# Substitutions in a nanobody designed against an Enterococcus LexA-type domain

The target is a LexA repressor DNA-binding domain-containing protein from Enterococcus, and the sequence used here may represent just one domain of it. The site is mostly helical and brings together residues from near both ends of the chain.

Target sequence: MLRRDRIIVFIDSYMREQGCSPTVREICANEGIKTTSLIHRHLVRLEKKGLLYRERRFQSRGLRFTDKGRAYVSEVKESELMAVQSE

Starting nanobody (VHH): QVQLVESGGGLVQAGGSLRLSCAASGNIGDVYLVGWYRQTPGSQRELVATILIRSSSGAGNTNYVDSVKGRFTISGDNAKNTVYLQMSSLKPEDTAVYYCNLVLLDPFSGRRQDYWGQGTQVTVSS

The predicted pose of the binder on its target:
């Protein structure tokens, strides 16, 4: 699974379990990354693709899914679950 | 952790029907894959059917091995966390131990986790 796809799956899972979006630091911790710049770059790309947006009033926990983003996360999870049945 | 309890096996005449159940308990998440497998002595366990389950909407994609298409139907009941295999037009070659398999993704590591039931015997007499 690509890092981008792990990040978007983690955001979805975090929201379902915690009731809020993760911070960039929490995403970094899940990926084993010490600096935030790589994660910020991935998030900008996801926003440009129309999968995520930021709600300013929630500051560091302002990441939100679009409808397109929710559909994409479902596809990623389903693909990963079905991917390796041959080995 | 996840626990699976299979039921519904037994002895049936050829042409008959059985319904297998696989009840899941524990933390299974928002989307998971359930499969039915079967095994005869001296052979490898083989896939029979799979169903993708979404906690929000129920059953998703189903797949079947060619030998059971049109005879077996896999379905889910989210209220009971249970997946069924409805077997119809049974043939003696369907005789096997049937196993339920559940696959989920760890929400943090992203790794697949597989769980297996103990199996239920299906015997089809001619």
């Amino acid at each position: 699974m690509l890092r981008r796809d792990r990040i978007i799956v983690f955001i979805d899972s975090y929201m379902r379990e915690q009731g809020c979006s993760p911070t960039v630091r929490e995403i970094c911790a899940n990926e084993g990354i010490k600096t935030t710049s790589l994660i910020h770059r991935h998030l900008v790309r996801l926003e440009k693709k129309g999968l995520l947006y930021r709600e300013r009033r929630f500051q560091s926990r302002g990441l939100r899914f679009t409808d397109k983003g929710r559909a994409y996360v479902s596809e990623v999870k389903e693909s990963e679950l079905m991917a390796v049945q041959s080995e | 952790q996840v626990q699976l309890v299979e039921s519904g096996g037994g002895l049936v005449q050829a042409g008959g029907s059985l319904r297998l159940s696989c009840a899941a308990s524990g933390n299974i998440g928002d989307v998971y894959l359930v499969g039915w497998y079967r095994q005869t002595p001296g052979s490898q366990r083989e896939l029979v059917a799979t169903i993708l389950i979404r906690s929000s909407s129920g059953a998703g994609n189903t797949n079947y091995v060619d030998s059971v298409k049109g005879r077996f139907t896999i379905s889910g009941d989210n209220a009971k966390n249970t997946v069924y295999l409805q077997m119809s037009s049974l043939k003696p070659e369907d005789t096997a131990v049937y196993y339920c398999n559940l696959v989920l993704l760890d929400p943090f590591s992203g790794r697949r986790q597989d769980y297996w039931g103990q199996g239920t015997q299906v015997t089809v007499s001619s």

Residues are numbered sequentially along each chain, not by an antibody scheme. All structures and outcomes here are computed predictions, not measurements, and real binding may differ.

In the starting design, all three of the binder's recognition loops (CDRs) converge on target L81, which touches binder V31, L33, L52, V103 and L105. Beside this nonpolar cluster, binder D30 forms salt bridges with target R16 and K77, and binder R54 forms one with target E78. Each step makes one substitution in the parent, the best design so far, and is judged against it.

## Step 1: R112T

Binder R112, in CDR3, rests against target V84. Replacing it with threonine leaves predicted binding about the same, and the parent stays. T112 still touches V84, which suggests that this contact needs neither length nor charge.

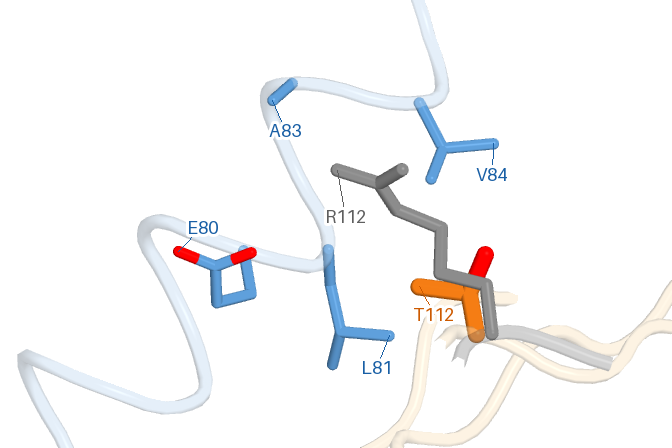
R112T near target E80, L81, A83 and V84, with the old side chain gray, the new one orange and target residues blue. Dashes in these pictures mark polar contacts in a single prediction; some don't hold up in repeat predictions, and the text doesn't count them.

## Step 2: L33V

Valine shortens binder L33, a CDR1 residue lying against target L81 and M82. Predicted binding hardly changes, so leucine remains. V33 keeps L81 and exchanges M82 for target Q85, apparently an even trade.

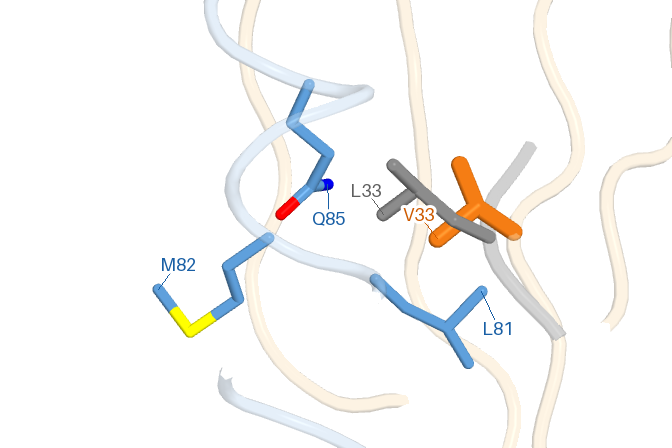
L33V beside target L81, M82 and Q85.

## Step 3: F108I

In CDR3, binder F108 contacts target F10 and E17 and makes a backbone hydrogen bond to target N30. Isoleucine in its place is predicted to boost binding and is carried forward.

I108 only grazes target F10, S13 and E17, so its own contacts do not explain the gain. Binder N27, however, acquires a hydrogen bond to E17. Removing the ring may let the loops settle more favorably.

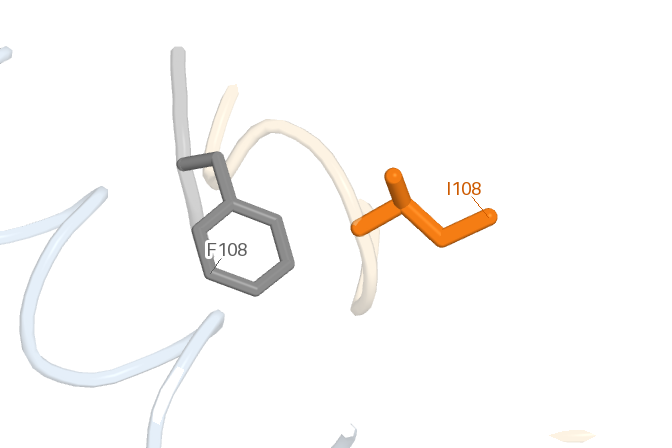
F108I, with the old binder laid onto the new pose.

## Step 4: S109G

Binder S109, the next CDR3 residue, brushes target F10 and N30. Changing it to glycine is predicted to diminish binding, and the parent is retained. G109 makes a backbone hydrogen bond to N30, but the pose shifts and binder R112 loses its hydrogen bond to the backbone of target E80. Glycine may leave the loop too flexible.

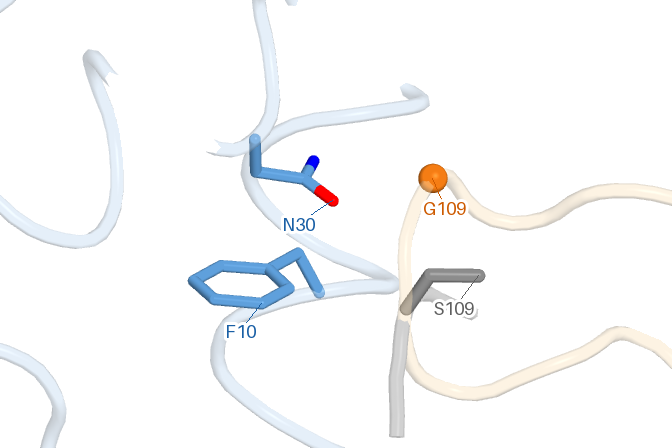
S109G with target F10 and N30.

## Step 5: S109T

The same serine, in light contact with target F10 and N30, now becomes threonine. This substitution is predicted to boost binding and joins the parent. T109 makes a backbone hydrogen bond to N30, but so does glycine, so that bond alone cannot be the reason. More likely the branched side chain restricts the loop to a useful shape.

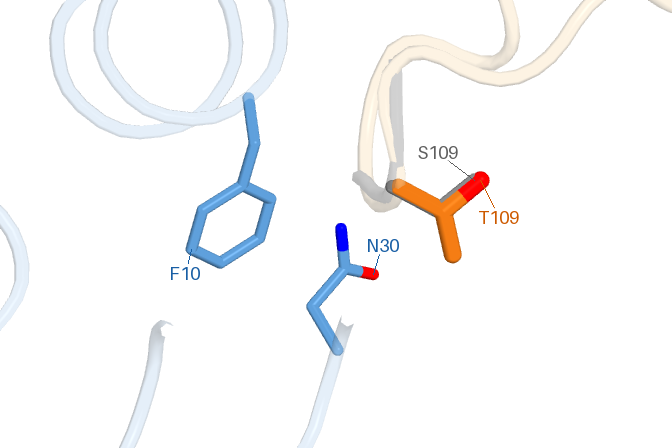
S109T with target F10 and N30.

## Step 6: P107L

Leucine replaces binder P107, which sits against target E17 from within CDR3. The change is predicted to diminish binding sharply and is dropped. L107 makes a backbone hydrogen bond to target S13 in place of the E17 contact, while binder L105 leaves target L81. Proline's ring limits backbone rotation, and the loop may depend on that constraint.

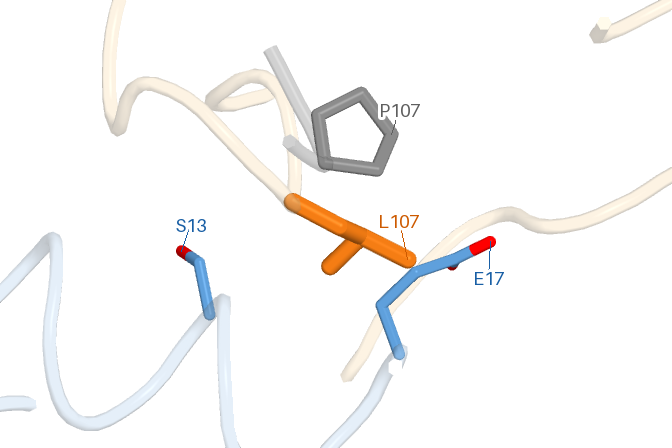
P107L near target S13 and E17.

## Step 7: G110R

Binder G110, in CDR3, lies just within reach of target V9 and S13. An arginine here is predicted to diminish binding greatly, so glycine stays.

R110 presses against target V9 and F10, but the pose shifts. Hydrogen bonds from binder N27, T109 and R112 to target E17, N30 and E80, respectively, are lost. The long side chain seems to find room only by displacing the binder.

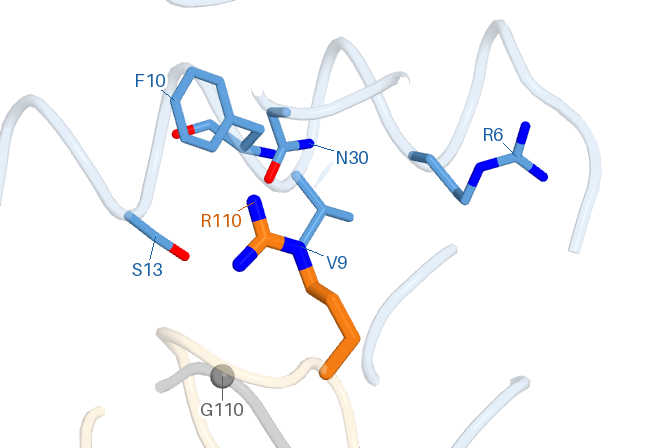
G110R among target R6, V9, F10, S13 and N30, with the old binder laid onto the new pose.

## Step 8: L104T

Binder L104, a CDR3 residue that only skims target L81, becomes the smaller, more polar threonine. This is predicted to diminish binding substantially and is not kept. T104 skims L81 too, but binder N27 loses its hydrogen bond to target E17, and binder R112 leaves target Q85. The local contact does not explain so large an effect; leucine may support the loop's own fold.

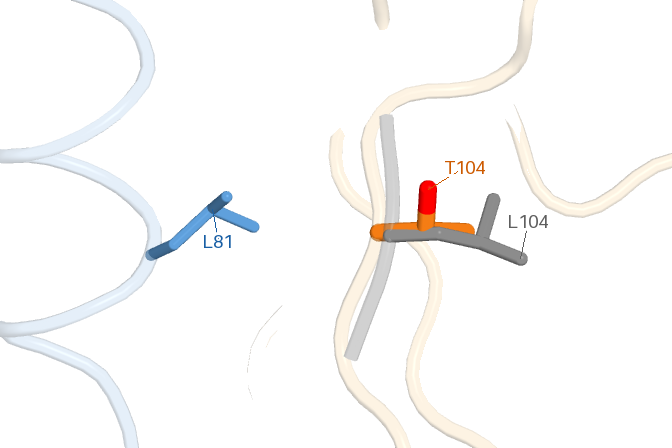
L104T beside target L81.

## Step 9: R112K

In the current parent, binder R112 hydrogen bonds to the backbone of target E80 and A83 and touches target Q85. Lysine, with the same charge, is predicted to diminish binding, and arginine remains. K112 preserves these interactions and also lies against E80, so the contacts offer no clear explanation. Arginine's flat guanidinium group may give better hydrogen-bond geometry in this parent.

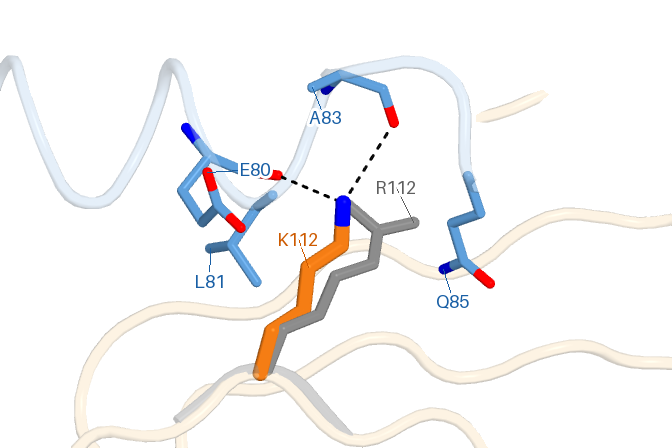
R112K with target E80, L81, A83 and Q85.

## Step 10: L105F

Phenylalanine replaces binder L105, which reaches from CDR3 to target K77 and L81. The substitution is predicted to boost binding, and this design becomes the parent.

F105 keeps both contacts and adds target V9 and E80. The broader ring probably fills more of the space between the target's N-terminal and C-terminal helices. Elsewhere, binder L33 reaches target V84 and binder T50 gains a hydrogen bond to target Q85, although binder R112 gives up its bonds to the target backbone.

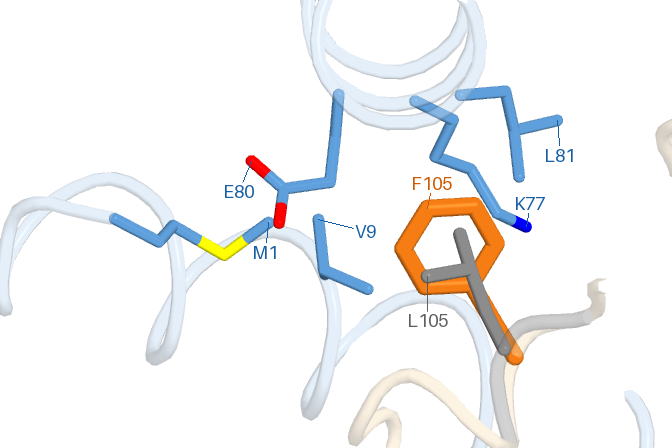
L105F among target M1, V9, K77, E80 and L81.

## Step 11: Y32F

Binder Y32, in CDR1, has only a glancing contact with target L81. Removing its hydroxyl to give phenylalanine has no clear effect on predicted binding, and tyrosine stays. F32 meets L81 just as lightly, so the hydroxyl appears dispensable.

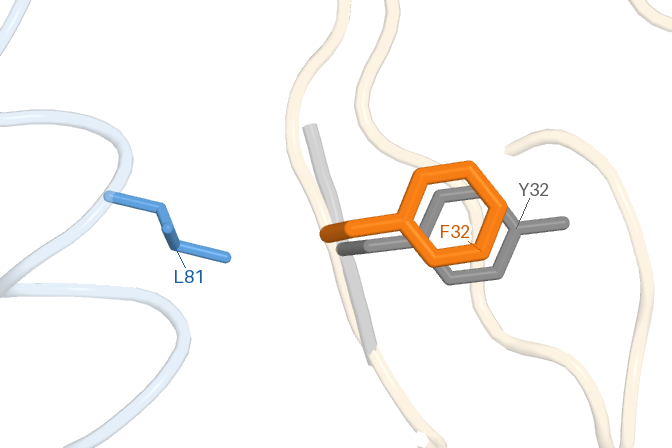
Y32F beside target L81.

## Step 12: Y32N

Asparagine now replaces the same tyrosine at the edge of target L81. It is predicted to diminish binding and is set aside. N32 still grazes L81, but binder N27 loses its hydrogen bond to target E17, and binder L33 leaves target V84. Since phenylalanine is tolerated, the aromatic ring probably helps position the rest of CDR1.

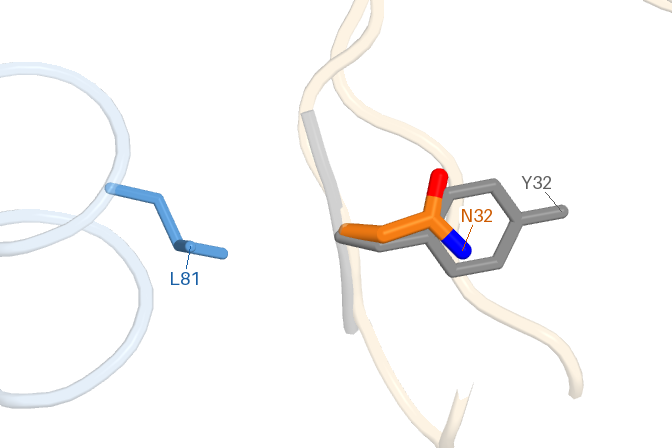
Y32N beside target L81.

## Step 13: P107L

Binder P107, still against target E17, is changed to leucine again, now in a parent carrying F105. The substitution is predicted to diminish binding, though less severely than before, and proline is retained. This time L107 keeps the E17 contact, but binder N27 loses its hydrogen bond to that glutamate. Both results fit a role for proline in shaping the loop.

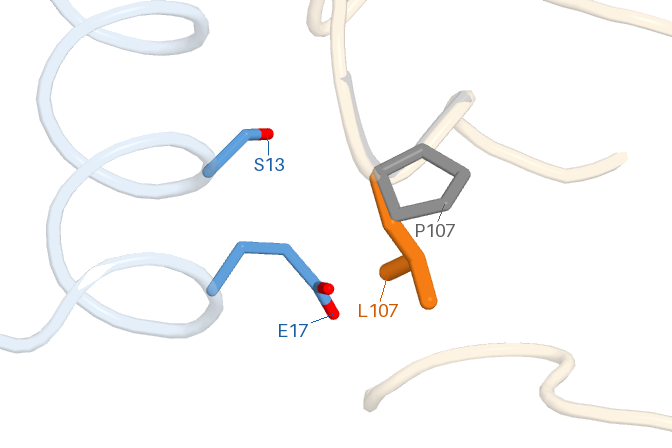
P107L with target S13 and E17.

## Step 14: R112A

Binder R112 now lies along target E80 and V84 and forms salt bridges with target E80 and E87. Trimming it to alanine is predicted to diminish binding, so the parent stands.

A112 scarcely reaches E80 and V84, and the loss of the salt bridges is a likely cost. Threonine is tolerated in the starting design, but there the arginine has no such bridges to lose.

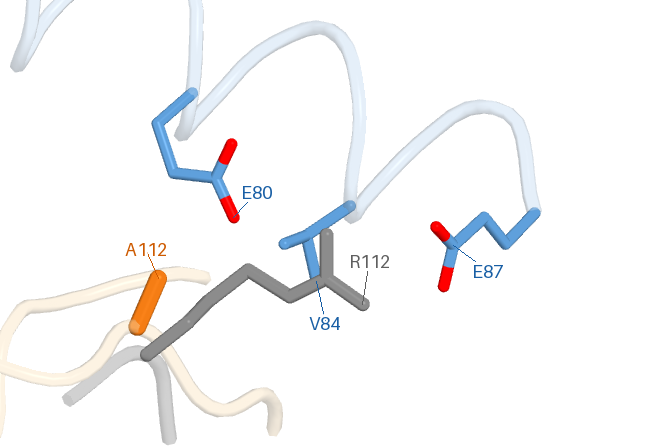
R112A near target E80, V84 and E87.

## Step 15: D106R

Arginine reverses the charge of binder D106, a CDR3 residue in slight contact with target S13. The reversal is predicted to boost binding and is carried forward.

R106 itself still only brushes S13. Nearby, binder I108 settles against target Y14 and E17 and makes a backbone-to-backbone hydrogen bond with Y14, while binder T109 loses its bond to target N30. The benefit therefore seems indirect, arising from a better seating of the loop.

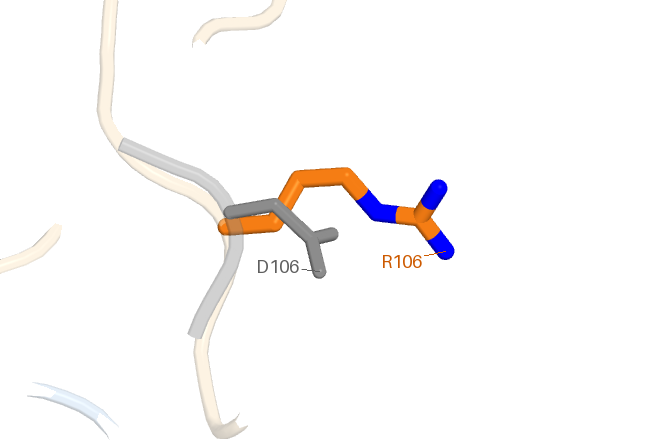
A close view of D106R in the binder.

## Step 16: R54N

Binder R54, in CDR2, forms a salt bridge with target E78. With asparagine there, predicted binding is essentially unchanged, and arginine stays. N54 hydrogen bonds to target S74 and E78, which plausibly compensates for the missing charge pair.

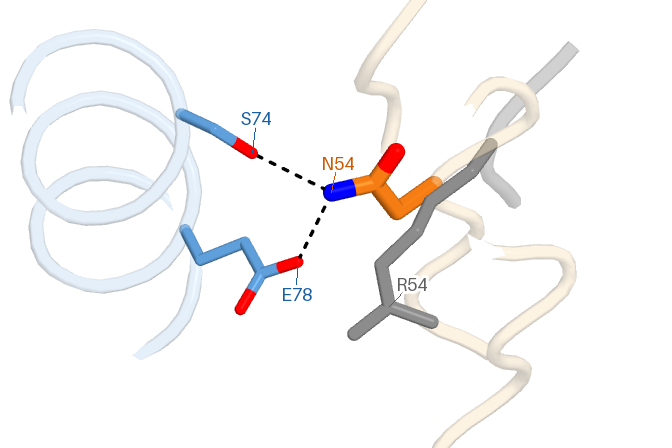
R54N with target S74 and E78.

## Step 17: L33I

Binder L33, now resting on target L81 alone, becomes its isomer isoleucine. Predicted binding holds level, and the parent is unchanged. I33 touches target L81 and Q85, as valine does. Binder Y37 gains a hydrogen bond to Q85 while binder T50 and N63 lose theirs, changes that may roughly cancel.

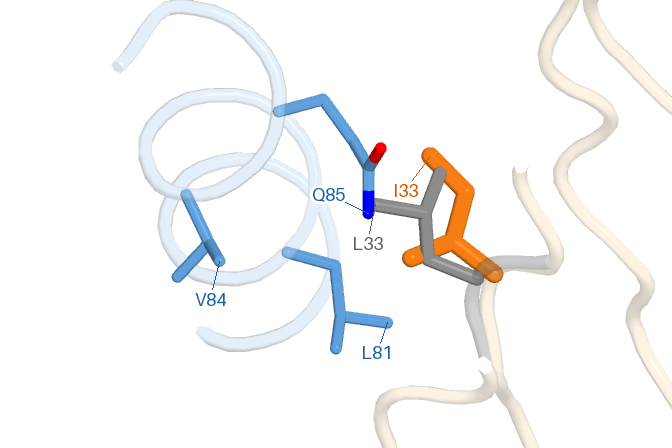
L33I near target L81, V84 and Q85.

## Step 18: L33E

Glutamate puts a negative charge where binder L33 meets target L81. This is predicted to diminish binding severely, and leucine is kept. The binder can no longer be placed reliably on the target, so no new contacts can be described. Given that valine and isoleucine are tolerated, the likely problem is the cost of stripping water from a carboxylate beside a nonpolar surface.

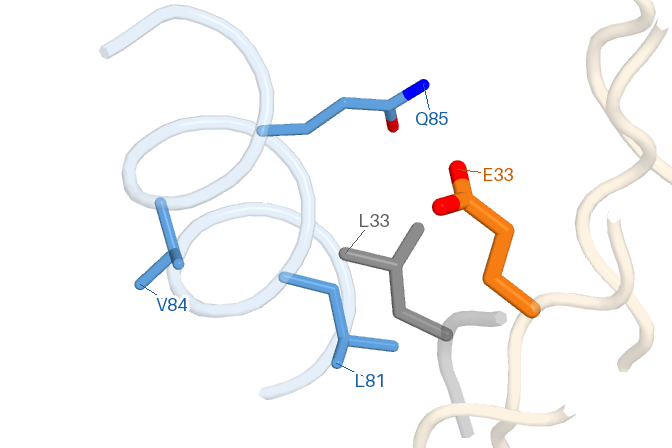
L33E with target L81, V84 and Q85.

## Step 19: R111K

Binder R111, in CDR3, hydrogen bonds to the backbone of target N30 and sits near the like charge of target R6. Lysine makes little difference to predicted binding, so arginine remains. K111 keeps the hydrogen bond and is no longer close to R6, which suggests that any repulsion there is minor.

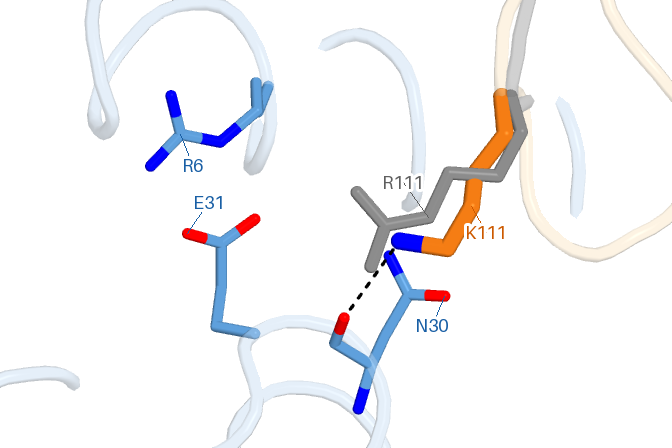
R111K near target R6, N30 and E31.

## The resulting design

The best design overall is the parent established at step 15, which carries L105F, D106R, F108I and S109T. Together these substitutions are predicted to boost binding greatly over the start, and the interface is modelled with confidence.

Final nanobody: QVQLVESGGGLVQAGGSLRLSCAASGNIGDVYLVGWYRQTPGSQRELVATILIRSSSGAGNTNYVDSVKGRFTISGDNAKNTVYLQMSSLKPEDTAVYYCNLVLFRPITGRRQDYWGQGTQVTVSS

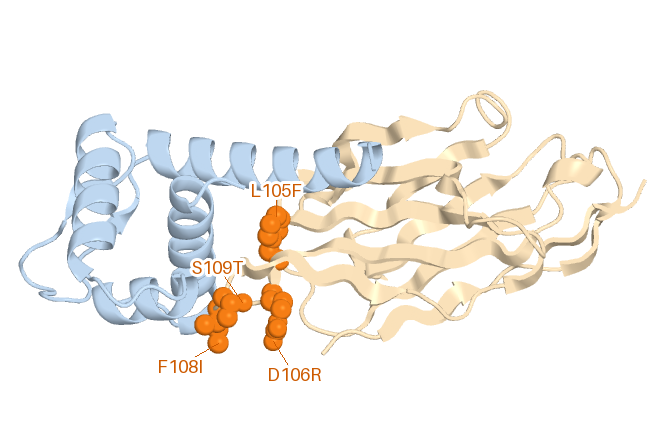
The whole final complex, with the target pale blue, the binder pale orange and the side chains that differ from the start as orange spheres.

## What this target wants from a binder

The predictions favor a nonpolar cluster around target L81, supplied by binder V31, L33, L52, V103 and F105. Position 33 accepts leucine, valine or isoleucine. At 105, phenylalanine is preferred to leucine and reaches across to target V9.

Polar partners surround this cluster. Binder D30 pairs with target R16 and K77, binder N27 with target E17, and binder T50 and N63 with target Q85, although none of these is tested by substitution. Target E78 is served by either arginine or asparagine at binder position 54, and the backbone of target N30 by arginine or lysine at 111. In the later parents, arginine is favored at binder position 112, beside target E80 and V84.

The shape of CDR3 appears to matter along with its direct contacts. The predictions favor binder R106, P107, I108, T109 and G110, a stretch that lays I108 against target Y14, E17 and Q18. They also favor binder L104 and an aromatic ring at CDR1 position 32, though both hardly touch the target.

The binder changes to avoid, by these predictions, are glutamate at 33, asparagine at 32, threonine at 104, leucine at 107, glycine at 109, arginine at 110, and lysine or alanine at 112.